User: The target is a hydrogenase maturation protease from Nitriliruptor sp.: MTTLVLGVGHPDRGDDAAGAMVARALEDTEGVVVRIVSGDPSSILTDPLWDSAERVVLIDTVHTGRRPGTVHRWSGQRLLEHLPATGGGTHDLGVATTLHLAAALDRLPDDLTIIGIEGVCFEVGHPPCRPVRHAAAMVAAALAREIGDPEPDDVLQVAIRIVDLEVGVDSEERGDVRLGES

The starting binder is a nanobody: EVQLVESGGGLVQPGGSLRLSCAASGFTVSYYGMAWFRQAPGKEREGVSGINTQFGAAYYADSVKGRFTISSDNAKNTVYLQMNSLRPEDTAVYYCARSDVWFGDWDDPDNIDYWGKGTLVTVSS

The predicted pose of the binder on its target:
Amino acid sequence: MTTLVLGVGHPDRGDDAAGAMVARALEDTEGVVVRIVSGDPSSILTDPLWDSAERVVLIDTVHTGRRPGTVHRWSGQRLLEHLPATGGGTHDLGVATTLHLAAALDRLPDDLTIIGIEGVCFEVGHPPCRPVRHAAAMVAAALAREIGDPEPDDVLQVAIRIVDLEVGVDSEERGDVRLGES
Amino acid sequence: EVQLVESGGGLVQPGGSLRLSCAASGFTVSYYGMAWFRQAPGKEREGVSGINTQFGAAYYADSVKGRFTISSDNAKNTVYLQMNSLRPEDTAVYYCARSDVWFGDWDDPDNIDYWGKGTLVTVSS
């Protein structure tokens, strides 16, 4: 079973890096193929795995008016029902237009999950803010468990990698996240 | 069709215990934020407890912390609220709630996209 994980956003632009962070954390997961999409979102439709992967998970930064680090989860069909194709500039899911196009072309994957992480800071050269880093770690750990059914320690290591790479030094800022206890 | 079915409410004496259940169907509980809210007569609906069932991360209102425990059985697609050391001020209709927020703010009713019918808890002598 092949799972295509698409991290959408520019790795060097603050909270816009959240999708890429999650995707990179999963690149060593068995059965996962990772793609980082930092340019034109429609480039997703040119990847052969878009049409052939058994599962597609897309992670993007969103602006829907909720607190930074809030995480939404939508099925592909559910998202299309609730987020219109952009042209009017409503809520900002960066790939919404591309997903509506895929659906119109009958190329929407049957098993498509969209993860939207609320962001606040997008300045070049800035790391993601702490709520976004924390959210990315939780999403990565949750997806690792969902995709592979890994050992609990492996799920924790995925989350720790995200925190360590972005924070660097201050472990106090990891918060009270409890991972992998179920 | 999304359904949330609460059970386990009833009449109990102060200091007693109850366990509420919320059986979910039409969706997988681990893909959503799940919460319990309550509404006492004449009061606004307030958050009681929330859970991310993927990790078992649990959140509580200050008024119930240490007395109530939220949990899940993902194989049964069910969320529970164990209520211990009950007080008369815990008397309310308790609602199971689903949020389209998977991780994040658990106690904002504006984030709730589906409510159960509620189950009455009465704490009285």

How does it sit?

Model: Both chains are numbered sequentially, without an antibody scheme. All structures and binding outcomes here are computed, not measured.

CDR3 lies along a target strand: binder V101 touches target T70, while W102 and F103 form backbone hydrogen bonds with target V71 and reach toward a helix. Binder Q54 and F55 in CDR2 meet that helix around A142. Binder Y31 in CDR1 rests on target R73 and E146, and binder D105 and N111 engage target R67 and R66, respectively. This design is the initial running best.

User: Is F55→G predicted to bind better, worse or the same?

Model: About the same. F55 covers target M138, A141 and A142, whereas glycine makes no lasting contact and the pose shifts. The ring appears dispensable, but the mutation is not kept.

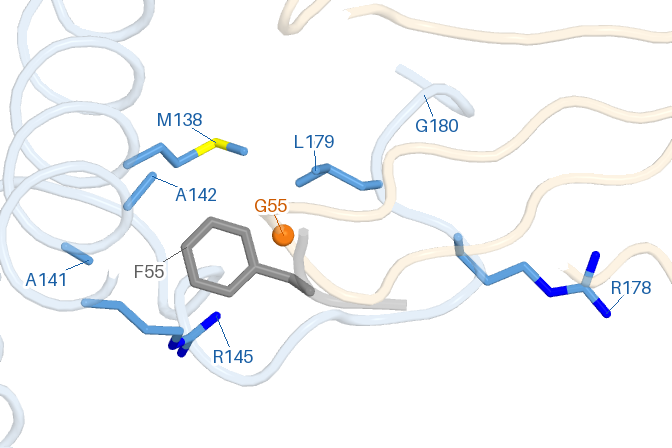
F55→G near target M138, A141 and A142, with the old side chain gray, the new orange and target residues blue. Throughout, dashed lines are the polar contacts of just the one model drawn; the description keeps to bonds found in a majority of the models.

User: Is V101→N a predicted improvement or a regression?

Model: A regression. Valine sits against target T70, but with asparagine no reliable pose emerges. A polar amide may suit this spot poorly.

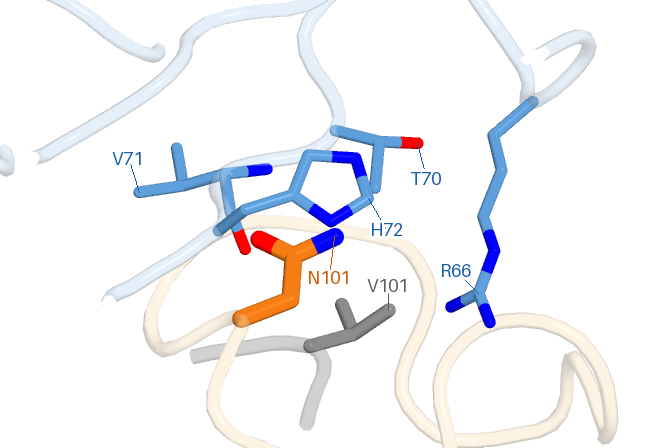
V101→N beside target T70, V71 and H72.

User: Is F55→P expected to outperform the running best?

Model: No, it underperforms. The contacts with target M138, A141 and A142 give way to an uncertain placement. Since glycine is tolerated, proline's backbone constraint is a likelier cause than the missing ring.

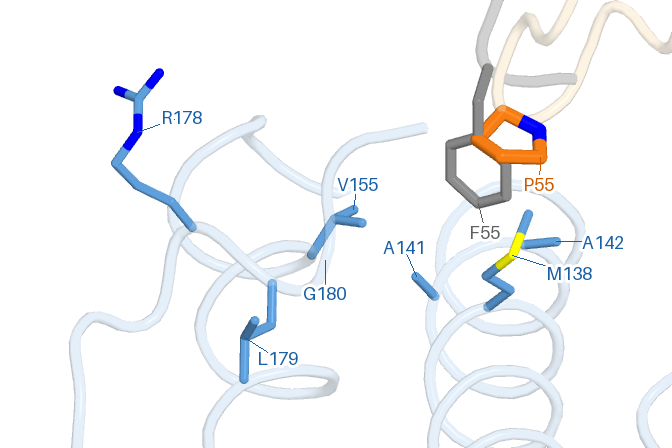
F55→P near target M138, A141 and A142.

User: Does V101→W/F103→M come out better, worse or the same?

Model: Worse, by prediction. V101 touches target T70 and F103 lies on target V71, M138 and V139, but the mutant has no dependable pose. Tryptophan could crowd the strand, or methionine could replace the ring poorly; the effects cannot be separated.

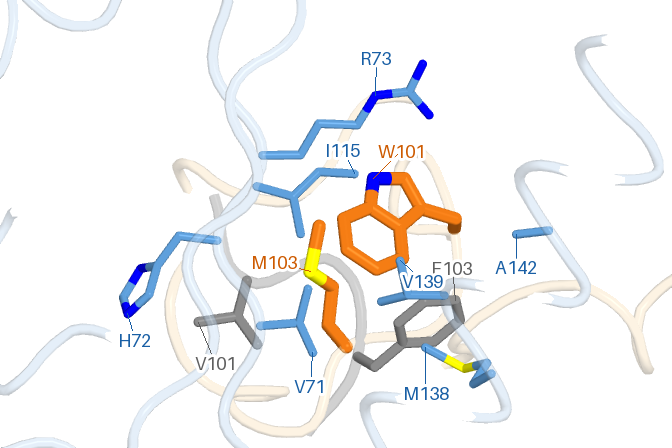
V101→W/F103→M near target V71, M138 and V139.

User: Is V101→A a step forward or back?

Model: A predicted step back, with no clear binding arrangement. Alanine stays nonpolar but lacks two of valine's carbons, so it may be too small to rest on target T70.

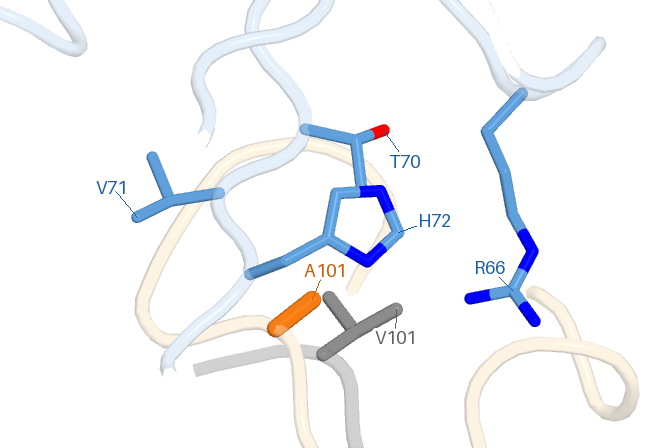
V101→A beside target T70, V71 and H72.

User: Would W102→L beat the running best?

Model: No, predicted binding is on par. Leucine keeps the backbone bond to target V71 and the packing on V71 and R73, but loses I115 and A142. Binder D105 and D108 gain contacts with target R66, perhaps compensating. The starting design stays.

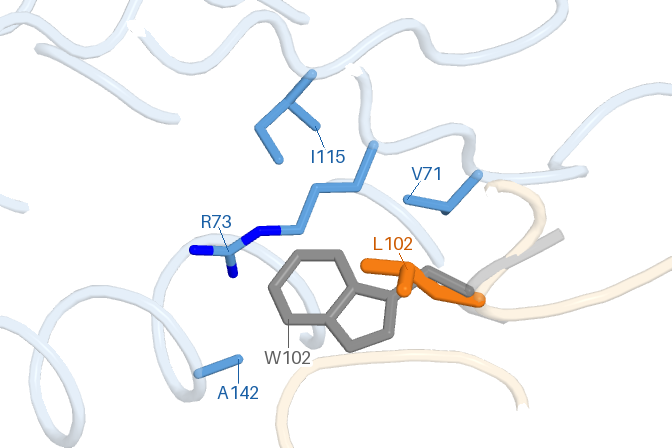
W102→L among target V71, R73, I115 and A142.

User: Is Y31→I better, worse or the same for binding?

Model: The same in the model, so it is not kept. Like tyrosine, isoleucine touches target R73 and E146, and its backbone adds a hydrogen bond to R73. Binder W102 and F103 also reach target L143 and A135, respectively, without evident benefit.

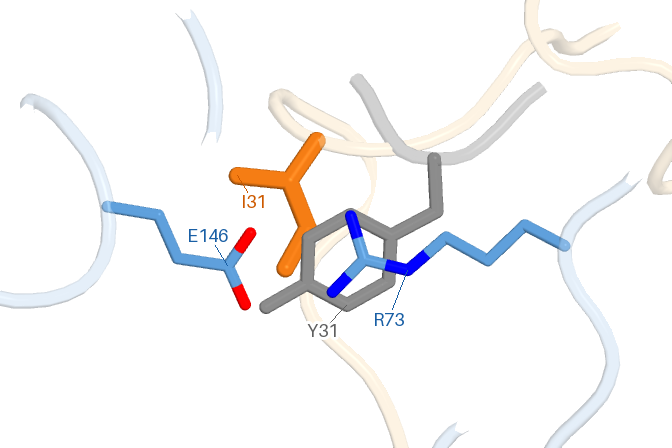
Y31→I beside target R73 and E146.

User: Is Q54→Y an improvement or a regression?

Model: A predicted regression. Glutamine leans on target A142, while tyrosine leaves the pose unresolved. A large, rigid ring may not fit against this part of the helix.

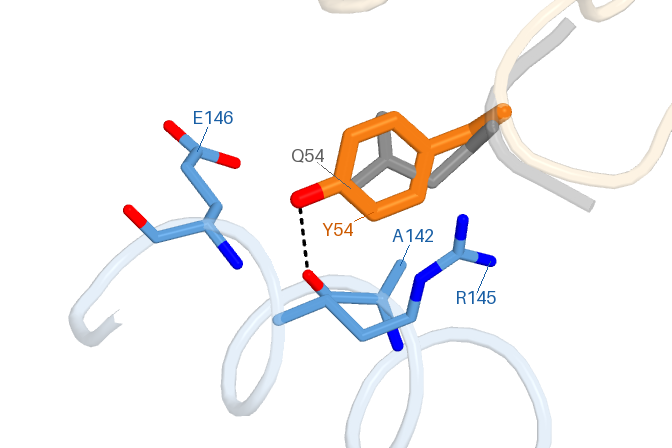
Q54→Y near target A142, R145 and E146.

User: Is it correct that F103→Y outperforms the running best?

Model: No, they are predicted to be level, and phenylalanine stays. Tyrosine preserves the backbone bond and packing with target V71, but trades M138 and V139 for H134 as the pose shifts. Its hydroxyl may prefer that more polar neighbour.

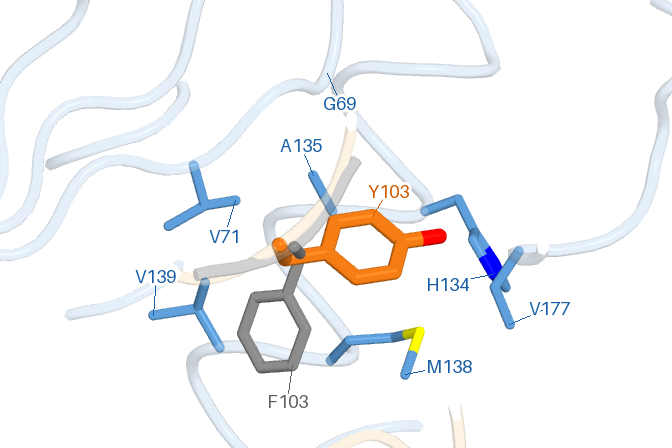
F103→Y near target V71, H134, M138 and V139.

User: How does V101→T/N111→E compare: better, worse or the same?

Model: Predicted binding is worse. V101 touches target T70 and N111 hydrogen-bonds to target R66, but the mutant cannot be placed reliably. Threonine adds polarity to valine's shape and glutamate adds length and charge; either could be responsible.

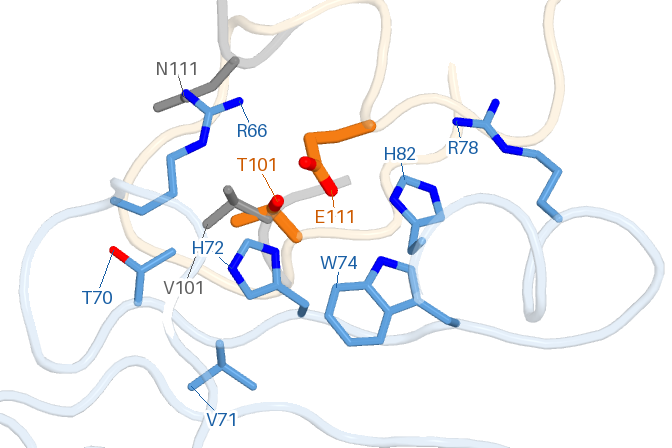
V101→T/N111→E near target T70 and R66.

User: Does Y31→R improve on the running best or fall behind?

Model: It improves predicted binding and becomes the running best. Arginine retains the packing on target R73 and E146, adding a salt bridge to E146 and a backbone hydrogen bond to R73. Binder D100 also gains a salt bridge with target R78. The charge pairs plausibly outweigh repulsion from nearby target R55 and R73.

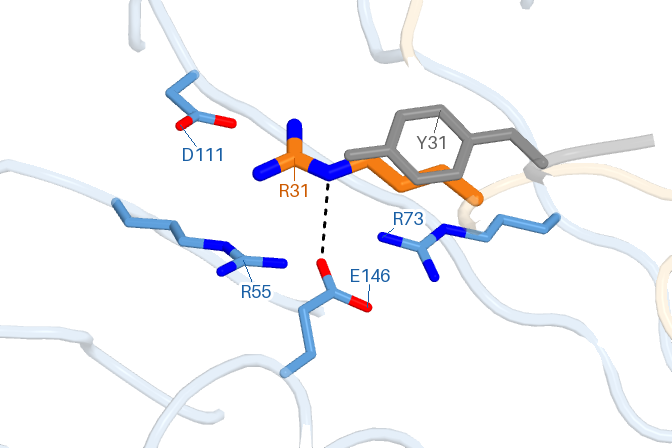
Y31→R among target R55, R73 and E146.

User: Does R98→W outperform this R31 design?

Model: No, it is predicted to be far worse, with no trustworthy pose. R98 has no persistent target contact here, so contacts do not explain the drop. It may support CDR3 from the loop's base.

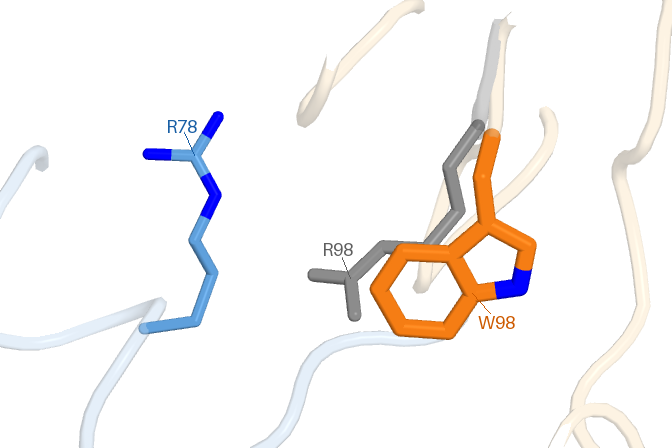
R98→W near target R78, with the mutant overlaid on the earlier design's pose.

User: Is V101→S better, worse or the same?

Model: Far worse, by prediction. Valine's contact with target T70 gives way to an undefined pose. Serine is both smaller and more polar, combining the suspected drawbacks of alanine and asparagine.

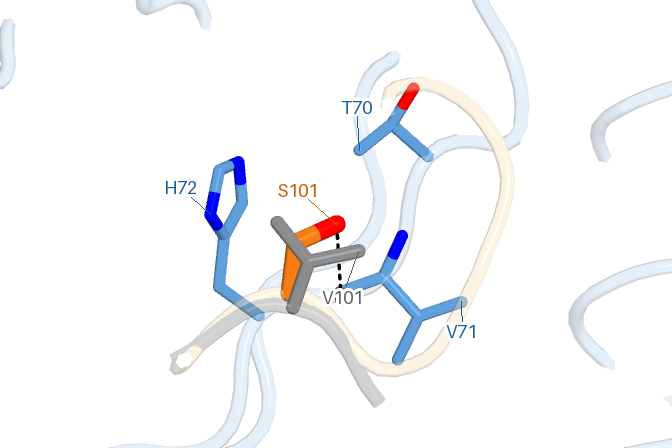
V101→S beside target T70, V71 and H72.

User: With R31 present, is V101→A an improvement or a regression?

Model: A large predicted regression. Removing the branches that meet target T70 again leaves no credible pose, so R31 does not make up for them.

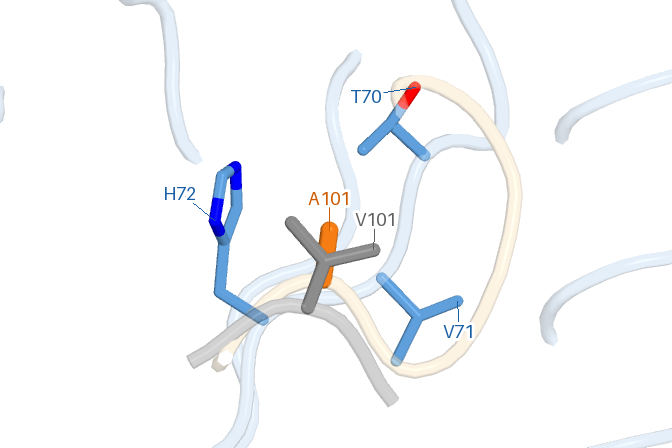
V101→A in the R31 design, beside target T70, V71 and H72.

User: Would D100→Q beat the running best?

Model: No, it is expected to bind less well. Aspartate pairs backbones with target R73, touches W74 and forms a salt bridge with R78. Glutamine replaces all that with a hydrogen bond to target H82, perhaps because its extra length draws the loop off the strand.

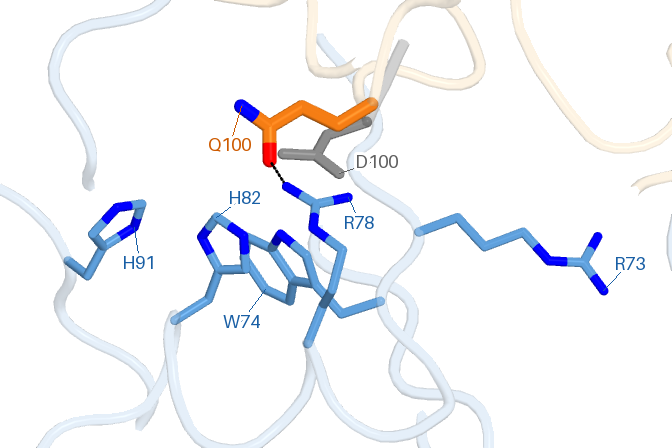
D100→Q near target R73, W74, R78 and H82.

User: Is R31→Y/W102→I better, worse or the same?

Model: Better in the model, and it becomes the running best. Tyrosine still touches target R73 and E146 but gives up arginine's salt bridge and backbone bond. Isoleucine keeps the backbone bond to target V71 and the packing on V71 and R73, shedding I115, A142 and L143. Binder Y32 gains target R73, while F55 loses target A141 and D113 loses target R78.

With Y31 restored, only I102 distinguishes this design from the start, so it accounts for the gain over that design. Leucine makes the same contacts without benefit; isoleucine's branching next to the backbone may better favor a strand shape.

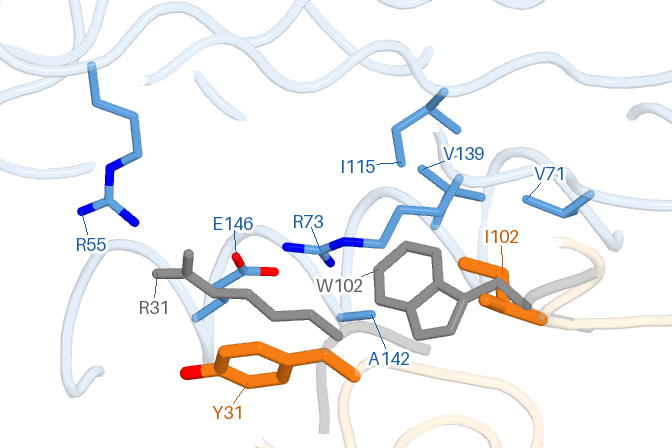
R31→Y/W102→I near target V71, R73 and E146.

User: Is D100→N/N111→D a step forward or back?

Model: A predicted step forward, and both mutations carry over. Unlike glutamine, asparagine matches aspartate's length, and it keeps the backbone bond to target R73 and contact with W74. No salt bridge is lost, since D100 has none in the preceding design. At binder position 111, a hydrogen bond to target R66 becomes a salt bridge. That pairing may help, but neither mutation appears alone.

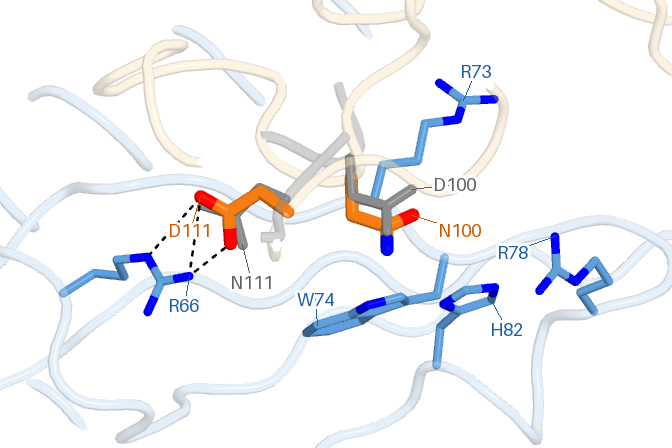
D100→N/N111→D near target R66, R73 and W74.

User: Does Y32→W outperform the running best?

Model: Yes, predicted binding improves, and it is kept. Tyrosine touches target R73 and hydrogen-bonds to S75, whereas tryptophan packs against both. Binder N100 gains another hydrogen bond to the backbone of target R73, while binder Y31 loses touch with that residue. The broader ring probably covers this surface better.

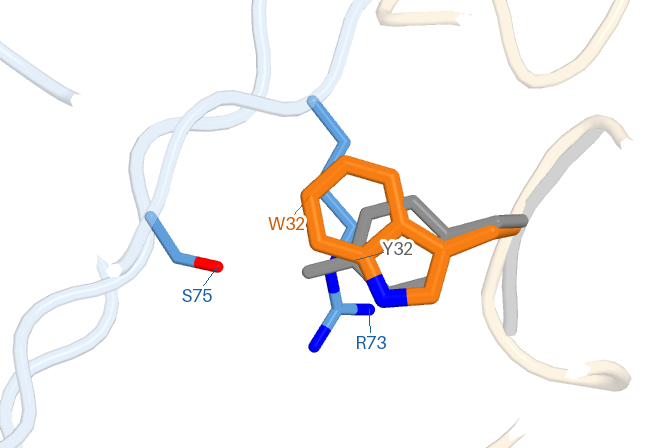
Y32→W beside target R73 and S75.

User: Which design is best overall?

Model: The one carrying Y32→W/D100→N/W102→I/N111→D, which has a confidently modelled interface and is predicted to bind far better than the start: EVQLVESGGGLVQPGGSLRLSCAASGFTVSYWGMAWFRQAPGKEREGVSGINTQFGAAYYADSVKGRFTISSDNAKNTVYLQMNSLRPEDTAVYYCARSNVIFGDWDDPDDIDYWGKGTLVTVSS

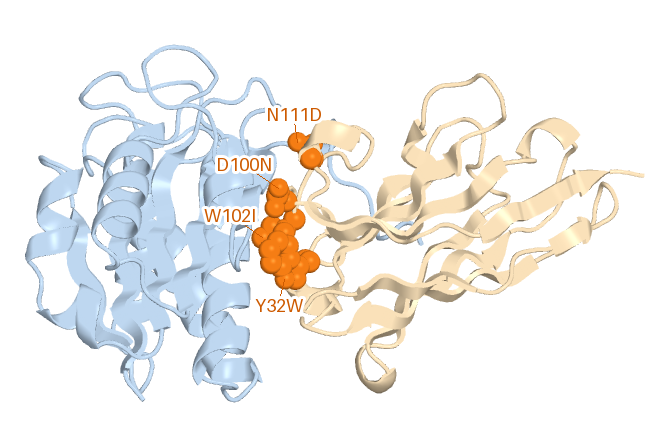
The final complex, with the target pale blue, the binder pale orange and side chains differing from the start as orange spheres.

User: What does this target want from a binder?

Model: The predictions favor a CDR3 whose backbone pairs with target V71 and R73. On the binder, that goes with a short polar residue at 100, valine at 101, isoleucine at 102 and an aromatic at 103. Tryptophan at binder 32 suits target R73 and S75, and position 31 accepts tyrosine, isoleucine or arginine against target E146. Binder aspartates complement the basic loop, with D105 meeting target R67, and D108 and D111 meeting target R66. Binder Q54 and F55 touch the helix, though the F55 ring seems optional.

On the binder, the predictions argue against smaller or polar replacements for V101, tyrosine at 54, proline at 55, glutamine at 100 and tryptophan in place of R98.